# Mutations in a minibinder against bacterial CoA pyrophosphatase

Target, CoA pyrophosphatase: MIDPVEVRAALARHPSRILDLGALRPAAVLMPLFVKGGEGWVLLTRRTEDLPHHRGEIAFPGGASHDEDGDLEQTALRETEEEMGIRPADVTLLGRLDDIVSVHDYRVTPYVGTIPHPYPFQVNSAEVAEVIQAPLAVLSDPGRWRREDWRHRGRCHPVHFCTVDEHEVWGLTAAILLQFLQRLGRLPV

Starting binder: MSEAEREYRLMWLLVFILSQEAVRQLEAVDEAYGGGEQGRILRRQLRIEFLRQAIEVLEDMREFARENGIEDPELERSIERDKKALEELQ

Predicted starting complex, target first:
């Protein structure tokens, strides 16, 4: 069971300062939550292999800000509608997570919101190859996570990978999930 | 996906890891020193160090991509943006 009141409370603490690493480009994503069979679930996508960037990645819906967006919430909602057909009015925003720096010099602001279930998605097949619905219980299970220690110039960096069905979640998406789970007191790693 | 393409994607993961490490270091400086002059000096130095490391990895990736016939327009844009940012800090 996922409780929107609990989620709002976990997200209500003051976000960390946005730290500037240089010429970062603003972007936003939405972590869509829903209740299915009395349990909490997260919506993810698998990107198409045809995109010049992010081929086949498991990701939240989202993208770069446009000048026309009033703020990053509007960026997250606009991109989610474009990719998935989820109307902004159907999203109940619960809060946000800390900004995270991503590849290609993006500063990504993750928003968290609920959507109705079932939802009549209108998937943009040019961008999204697969809709993935992941139970929060699976994402919270330490047995679904593995750690690799990556070495670069004498330094070791732990990298976490989560298995969901036949998919592997890592990188930016895994980092966002782990921050969310940490705030809920459900960190599996 | 070819072995070279997979390795190239993992090199992008290394760039991501470096940025996360830099953010953690900046947060630690901010917590320890706040907005004072020492904090500003240390944050600037950490940003310079990150940009130098990132550019070094990105340039290694460019050589790898050329050797393996991998085309990635975002790579050149990332190098250009990071070099410009580094120049502006110096």
């Amino acid at each position: 069971m996922i409780d929107p009141v609990e989620v709002r409370a976990a997200l209500a603490r003051h976000p960390s300062r946005i730290l500037d690493l240089g010429a970062l480009r603003p972007a936003a994503v939405l972590m869509p939550l829903f209740v299915k069979g009395g349990e909490g679930w997260v919506l993810l996508t698998r990107r198409t292999e045809d995109l010049p960037h992010h081929r086949g990645e498991i990701a939240f819906p989202g993208g770069a800000s446009h000048d026309e967006d009033g703020d990053l919430e509007q960026t997250a909602l606009r991109e989610t509608e474009e990719e998935m057909g989820i109307r902004p009015a159907d999203v109940t925003l619960l809060g946000r997570l800390d900004d995270i720096v991503s590849v290609h010099d993006y500063r990504v602001t993750p928003y968290v919101g609920t959507i109705p279930h079932p939802y009549p998605f209108q998937v943009n097949s040019a961008e999204v190859a697969e809709v993935i619905q992941a139970p929060l219980a699976v994402l919270s299970d330490p047995g679904r996570w593995r750690r690799e220690d990556w070495r670069h110039r004498g330094r070791c960096h732990p990298v976490h990978f989560c298995t969901v069905d036949e998919h592997e979640v890592w990188g930016l998406t895994a980092a966002i999930l782990l921050q969310f789970l940490q705030r809920l007191g459900r960190l599996p790693v | 996906m070819s072995e070279a393409e997979r390795e190239y994607r993992l090199m992008w993961l290394l760039v991501f890891i470096l940025s996360q490490e830099a953010v953690r270091q900046l947060e630690a400086v901010d917590e320890a020193y706040g907005g004072g002059e020492q904090g500003r000096i240390l944050r600037r130095q950490l940003r310079i160090e990150f940009l130098r490391q990132a550019i070094e990895v990105l340039e290694d990736m460019r050589e790898f991509a050329r050797e393996n016939g991998i085309e990635d327009p975002e790579l050149e844009r990332s190098i250009e943006r990071d070099k410009k940012a580094l120049e502006e800090l110096q």

All structures and binding outcomes here are computed predictions, and none has been measured.

## Glutamate 7 to lysine, isoleucine 17 to phenylalanine

On the binder's first helix, Glu7 has no stable target contact, while Ile17 rests against target His157 and Val159. The predicted effect on affinity is detrimental, so the starting design stays.

Lys7 finds no partner and Phe17 keeps the same neighbours, but binder Glu21 loses its hydrogen bond to target His157. That loss may contribute, though neither mutation can be singled out.

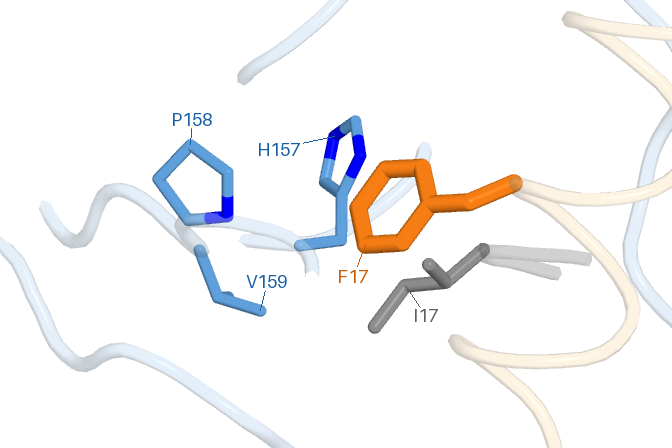
Isoleucine 17 to phenylalanine beside target His157 and Val159, with the old side chain gray, the new one orange and target residues blue. Only one of the repeated predictions is pictured each time, with dashes for its possible hydrogen bonds; a bond that most other predictions lack is treated as absent in the text.

## Leucine 13 to asparagine, aspartate 82 to phenylalanine

Binder Leu13 touches target Trp150, Val159 and Trp170, and Asp82, on the third helix, sits near the like-charged target Asp105. Predicted binding after these mutations is much stronger, and both carry forward.

Asn13 keeps target Val159 and Trp170, while Phe82 lies against target Leu24, Val101 and Asp105. Replacing charge repulsion with nonpolar contact plausibly explains the gain, although Asn13 may share the credit.

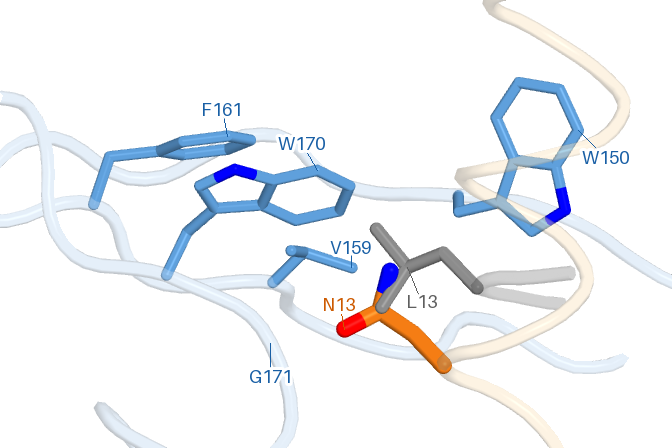
Leucine 13 to asparagine, with target Trp150, Val159 and Trp170.

## Serine 19 to alanine, phenylalanine 82 to arginine

Ser19, on the binder's first helix, hydrogen-bonds to the target's Val101 backbone, and Phe82 covers the patch around target Leu24. With these mutations, modelled binding goes down, and neither is kept.

Ala19 cannot make that hydrogen bond. In a shifted pose, Arg82 forms a salt bridge with target Asp105 and bonds to the target's Val103 backbone. These polar contacts apparently fail to replace the lost hydroxyl and ring.

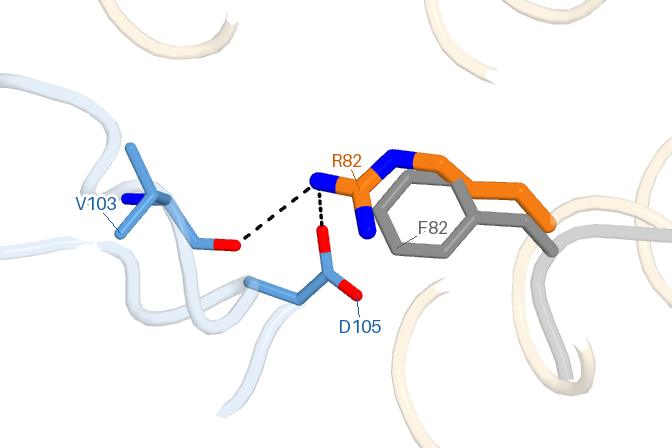
Phenylalanine 82 to arginine near target Val103 and Asp105, with the old binder laid onto the new pose.

## Tryptophan 12 to phenylalanine, valine 15 to tyrosine

On the first helix, Trp12 contacts target His54, Val103 and His104, and Val15 meets target Val101 and Val103. Compared with the best design so far, this variant produces looser predicted binding and is dropped.

Tyr15 reaches target Ser102 and bonds to the target's Asp105 backbone, but Phe12 loses both histidines. The larger tryptophan ring may be needed to span these loops.

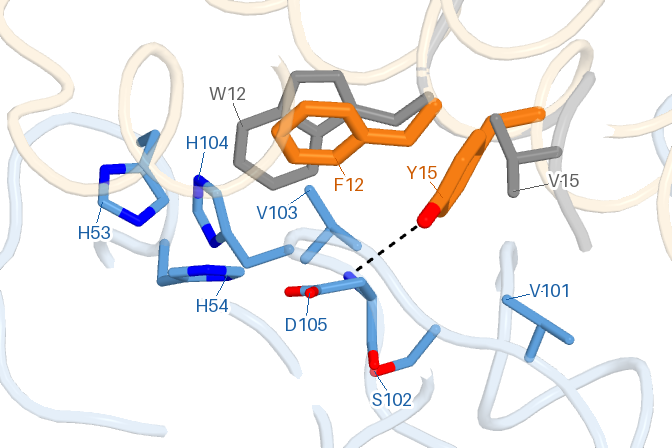
Tryptophan 12 to phenylalanine and valine 15 to tyrosine, with target His54 and Val101 through Asp105.

## Aspartate 30 to lysine, serine 78 to alanine

First-helix Asp30 forms a salt bridge with target Arg17. Third-helix Ser78 touches target His104 and hydrogen-bonds to target Asp105. The expected effect on affinity is strongly detrimental, and the variant is discarded.

Lys30 has no lasting partner, and Ala78 only grazes target Asp105. Either lost polar interaction could account for the decline.

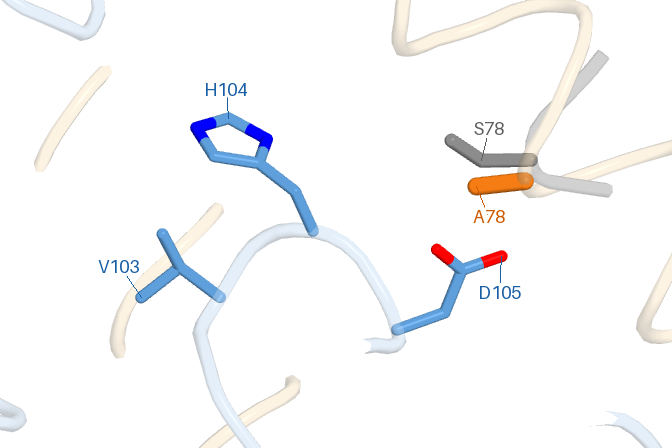
Serine 78 to alanine, with target His104 and Asp105.

## Phenylalanine 16 to leucine, valine 57 to alanine

First-helix Phe16 sits against target Ile100, Gly171, Leu172 and Ala175, while second-helix Val57 just brushes target His152. Computed binding after these mutations is stronger, and both are kept.

Leu16 retains those neighbours except Ala175, and its backbone hydrogen-bonds to that of target Val101. Ala57 remains marginal. A smaller hydrophobic residue at 16 may let the helix settle closer, but its effect is not isolated.

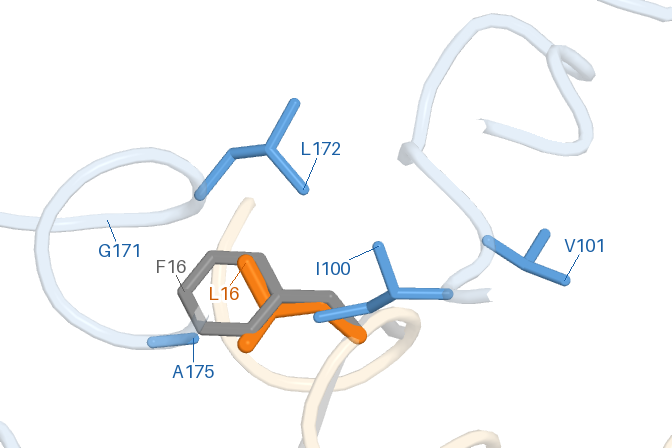
Phenylalanine 16 to leucine, with target Ile100, Val101 and Leu172.

## Serine 19 to leucine, arginine 47 to phenylalanine, arginine 81 to tryptophan

Binder Ser19 and second-helix Arg47 hydrogen-bond to the target backbone at Val101 and Asp20, respectively. Third-helix Arg81 pairs with target Asp105, close to target Arg25. Predicted binding goes down sharply, so the best design so far stands.

The pose moves, and those hydrogen bonds and the salt bridge disappear. Leu19 and Phe47 still touch target Val101 and Leu21, and Trp81 meets target Leu24 and bonds to the target's Ala23 backbone. Added bulk seems a poor substitute for the original polar anchors.

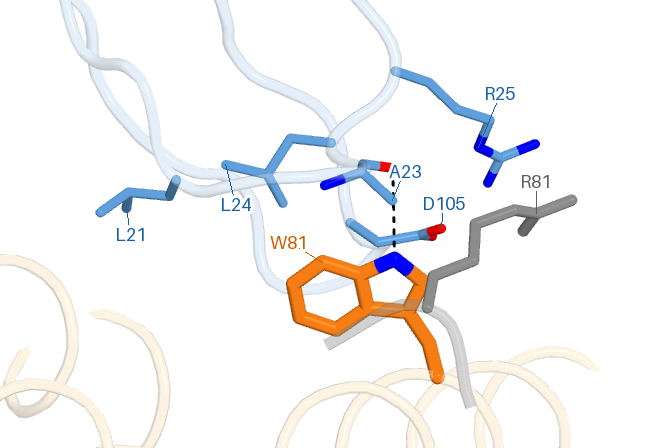
Arginine 81 to tryptophan, with target Ala23, Leu24, Arg25 and Asp105.

## Arginine 9 to leucine, leucine 10 to glutamate, aspartate 60 to glycine

First-helix Arg9 leans on target Trp170, and Leu10 on target Trp150, Val159 and Phe161. Second-helix Asp60 bonds to target His152 and Arg153. Against the best design so far, these mutations produce much looser modelled binding and are dropped.

The binder shifts, Leu9 and Gly60 lose contact, and Glu10 only skims target His152. A charge probably suits the nonpolar patch poorly, and glycine may also weaken the second helix.

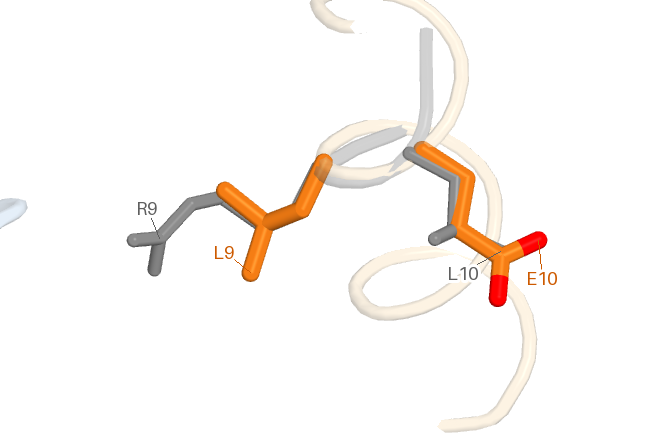
Arginine 9 to leucine and leucine 10 to glutamate, with the old binder laid onto the new pose and no target residue close enough to draw.

## Arginine 6 to glutamate, serine 78 to threonine, alanine 85 to lysine

First-helix Arg6 pairs with target Glu148, near target Arg146. On the third helix, Ser78 bonds to target Asp105, and Ala85 lightly touches target Leu21 and Ala23. The predicted effect on affinity is strongly detrimental, and nothing carries forward.

Glu6 now faces a like charge, and Thr78 loses the hydrogen bond despite having a hydroxyl. These changes likely outweigh Lys85's fuller contact with target Leu21 through Ala23.

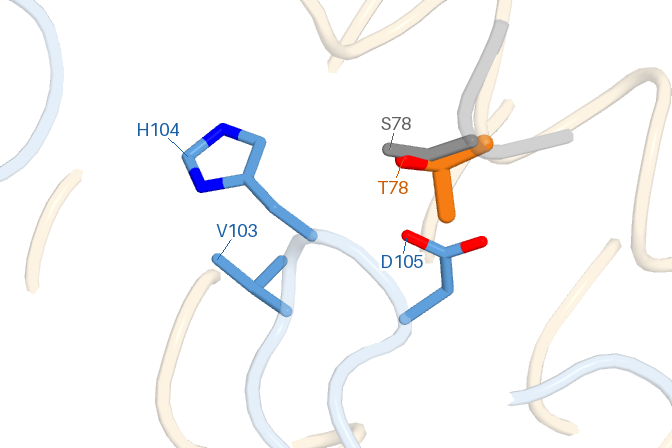
Serine 78 to threonine, with target His104 and Asp105.

## Isoleucine 17 to phenylalanine, alanine 22 to leucine, glycine 35 to asparagine

Binder Ile17 now only grazes target His157 and Pro158. Ala22 in the first helix and Gly35 in a loop have no stable target contact. Predicted binding after these mutations is stronger, and all three are kept.

Phe17 rests more fully on target His157 and Pro158, and Leu22 reaches target Leu19, suggesting a gain from nonpolar contact. Phe17 also appears in an earlier, lower-ranked variant, so the accompanying mutations or changed surroundings probably matter.

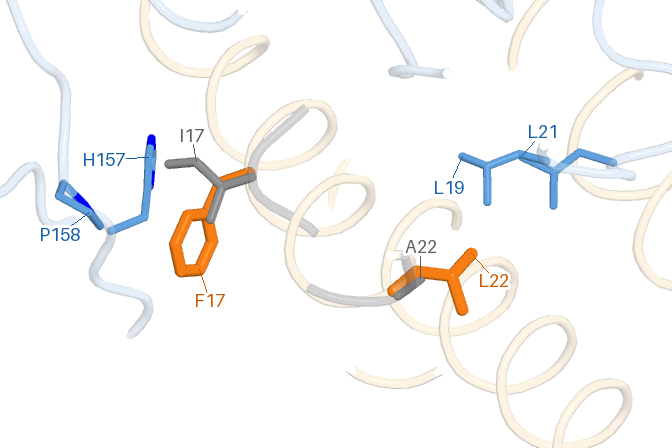
Isoleucine 17 to phenylalanine and alanine 22 to leucine, with target Leu19, His157 and Pro158.

## Leucine 10 to valine, leucine 14 to isoleucine

On the first helix, Leu10 contacts target Trp150 and Trp170, and Leu14 contacts target Arg155 and His157. Modelled binding essentially stays put, and both leucines remain.

Val10 touches target Trp150 and Val159, and Ile14 keeps target His157. Similar hydrophobic side chains appear interchangeable here.

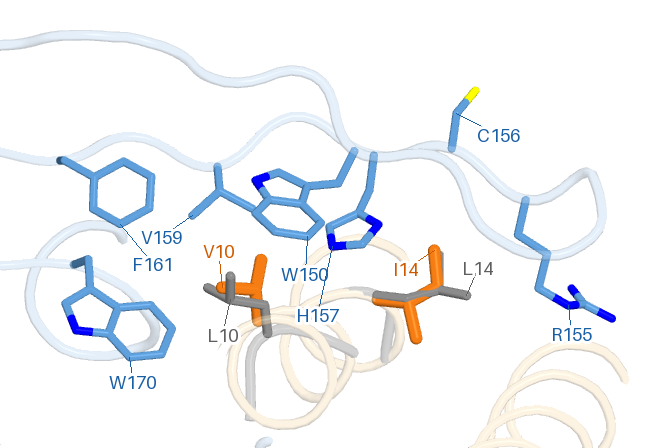
Leucine 10 to valine and leucine 14 to isoleucine, with target Trp150, His157 and Val159.

## Glutamate 7 to arginine, glutamate 56 to tyrosine

Binder Glu7 now touches target Trp150 and bonds to target His152, while second-helix Glu56 pairs with target Arg155. Compared with the best design so far, the variant produces roughly equivalent predicted binding and is not adopted.

Arg7 keeps target Trp150, Tyr56 lies against target Arg155, and binder Asp60 picks up a hydrogen bond to target His152. The new contacts may offset the lost polar ones.

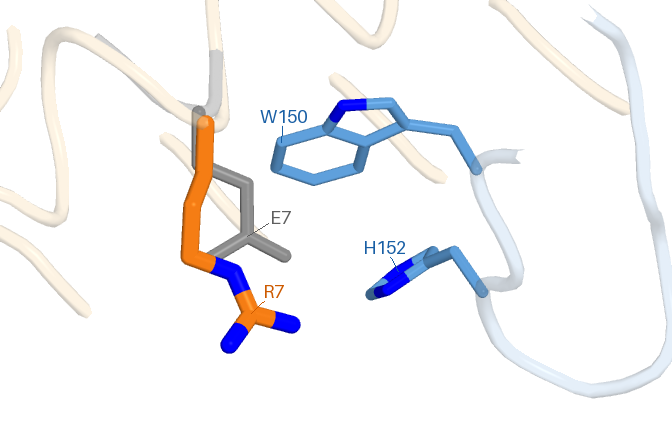
Glutamate 7 to arginine, with target Trp150 and His152.

## Asparagine 13 to aspartate, aspartate 60 to tyrosine

Binder Asn13 touches target His157 and Val159, and Asp60 forms salt bridges with target Arg153 and Arg155. Essentially no effect on affinity is expected, and the design stays unchanged.

The similarly shaped Asp13 keeps the same neighbours. Tyr60 rests on target His152 and Arg153, perhaps compensating for the salt bridges.

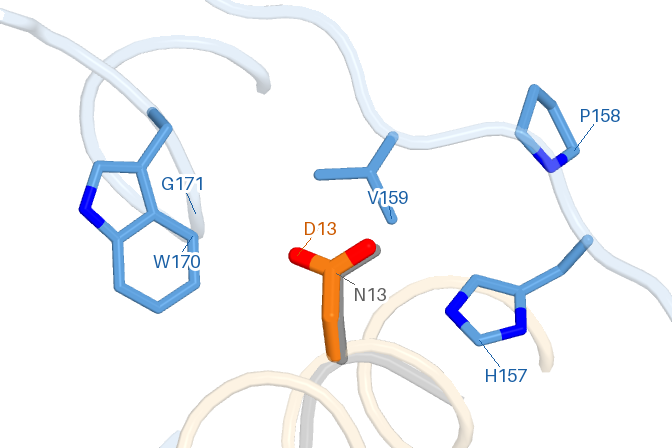
Asparagine 13 to aspartate, with target His157 and Val159.

## Leucine 14 to serine, phenylalanine 17 to histidine

Binder Leu14 meets target Arg155 and His157, and Phe17 meets target His157 and Pro158. Computed binding after these mutations is about the same, and neither is kept.

Ser14 hydrogen-bonds to target His157, and binder His17 stays against it. This histidine seems to accept polar as well as nonpolar neighbours.

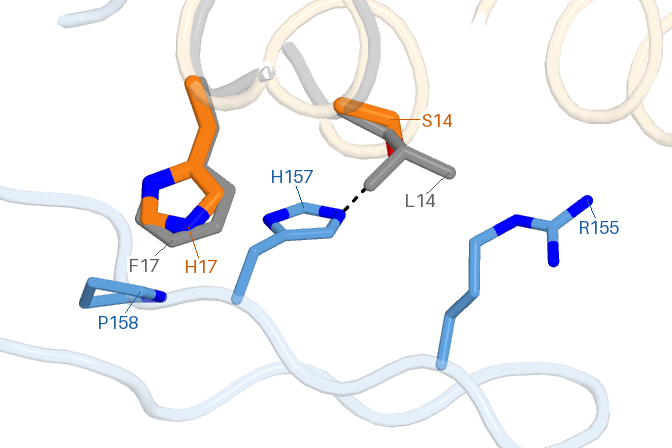
Leucine 14 to serine and phenylalanine 17 to histidine, with target Arg155, His157 and Pro158.

## Leucine 26 to isoleucine, glutamate 74 to isoleucine, phenylalanine 82 to alanine

First-helix Leu26 touches target Arg17, with a backbone hydrogen bond. On the third helix, Glu74 pairs with target Arg25, and Phe82 covers target Leu24 and Asp105. Predicted binding goes down steeply, and the variant is discarded.

Ile26 and Ala82 scarcely reach the target, and Ile74 stays beside target His53 and His104 without the salt bridge. The result fits a need for nonpolar bulk at 82, though each mutation may contribute.

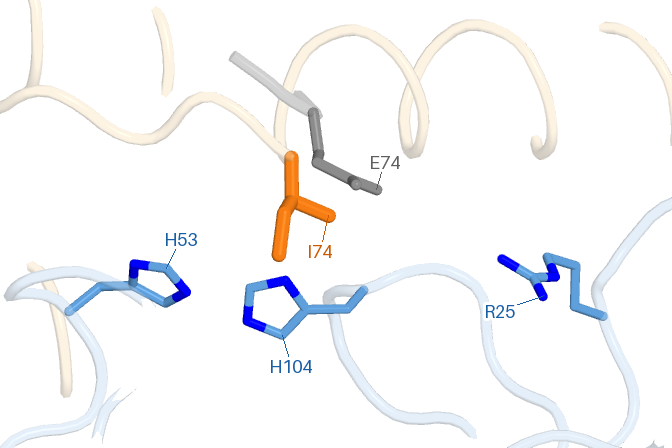
Glutamate 74 to isoleucine, with target Arg25, His53 and His104.

## The resulting design and what the target favors

The best design overall carries Asn13, Leu16, Phe17, Leu22, Asn35, Ala57 and Phe82. It is predicted to bind much more strongly than the start, with a confidently modelled interface.

Final binder: MSEAEREYRLMWNLVLFLSQELVRQLEAVDEAYGNGEQGRILRRQLRIEFLRQAIEALEDMREFARENGIEDPELERSIERFKKALEELQ

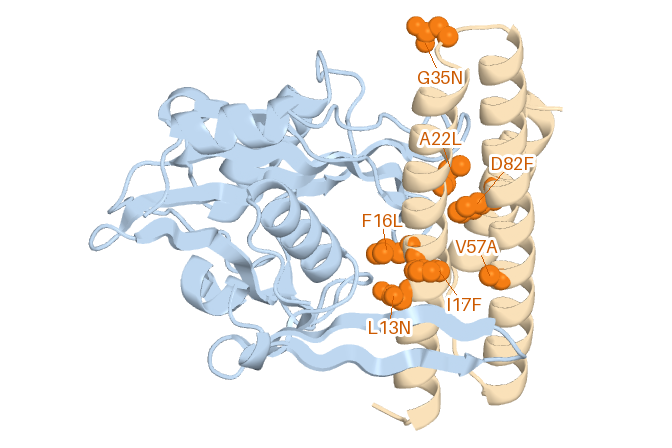
The whole final complex, with the target pale blue, the binder pale orange and side chains that differ from the start as orange spheres.

Every variant combines mutations, so preferences at single positions are inferences. On the binder's first helix, the predictions favor an aliphatic residue at 10 against target Trp150, tryptophan at 12 against target Val103 and His104, leucine at 16 against target Ile100 and Leu172, and leucine at 22 against target Leu19. On the third helix, they favor phenylalanine at 82 beside target Leu24.

They also favor keeping the binder's polar anchors: Ser19 and Arg47 to the target backbone, Asp30 to target Arg17, Glu74 to target Arg25, and Ser78 and Arg81 to target Asp105. Binder positions 7, 13, 14, 17, 56 and 60 tolerate some substitutions that maintain contact. The predictions argue against acidic residues at 6, 10 or 82, arginine or alanine at 82, glycine at 60, and trading polar anchors for hydrophobic bulk.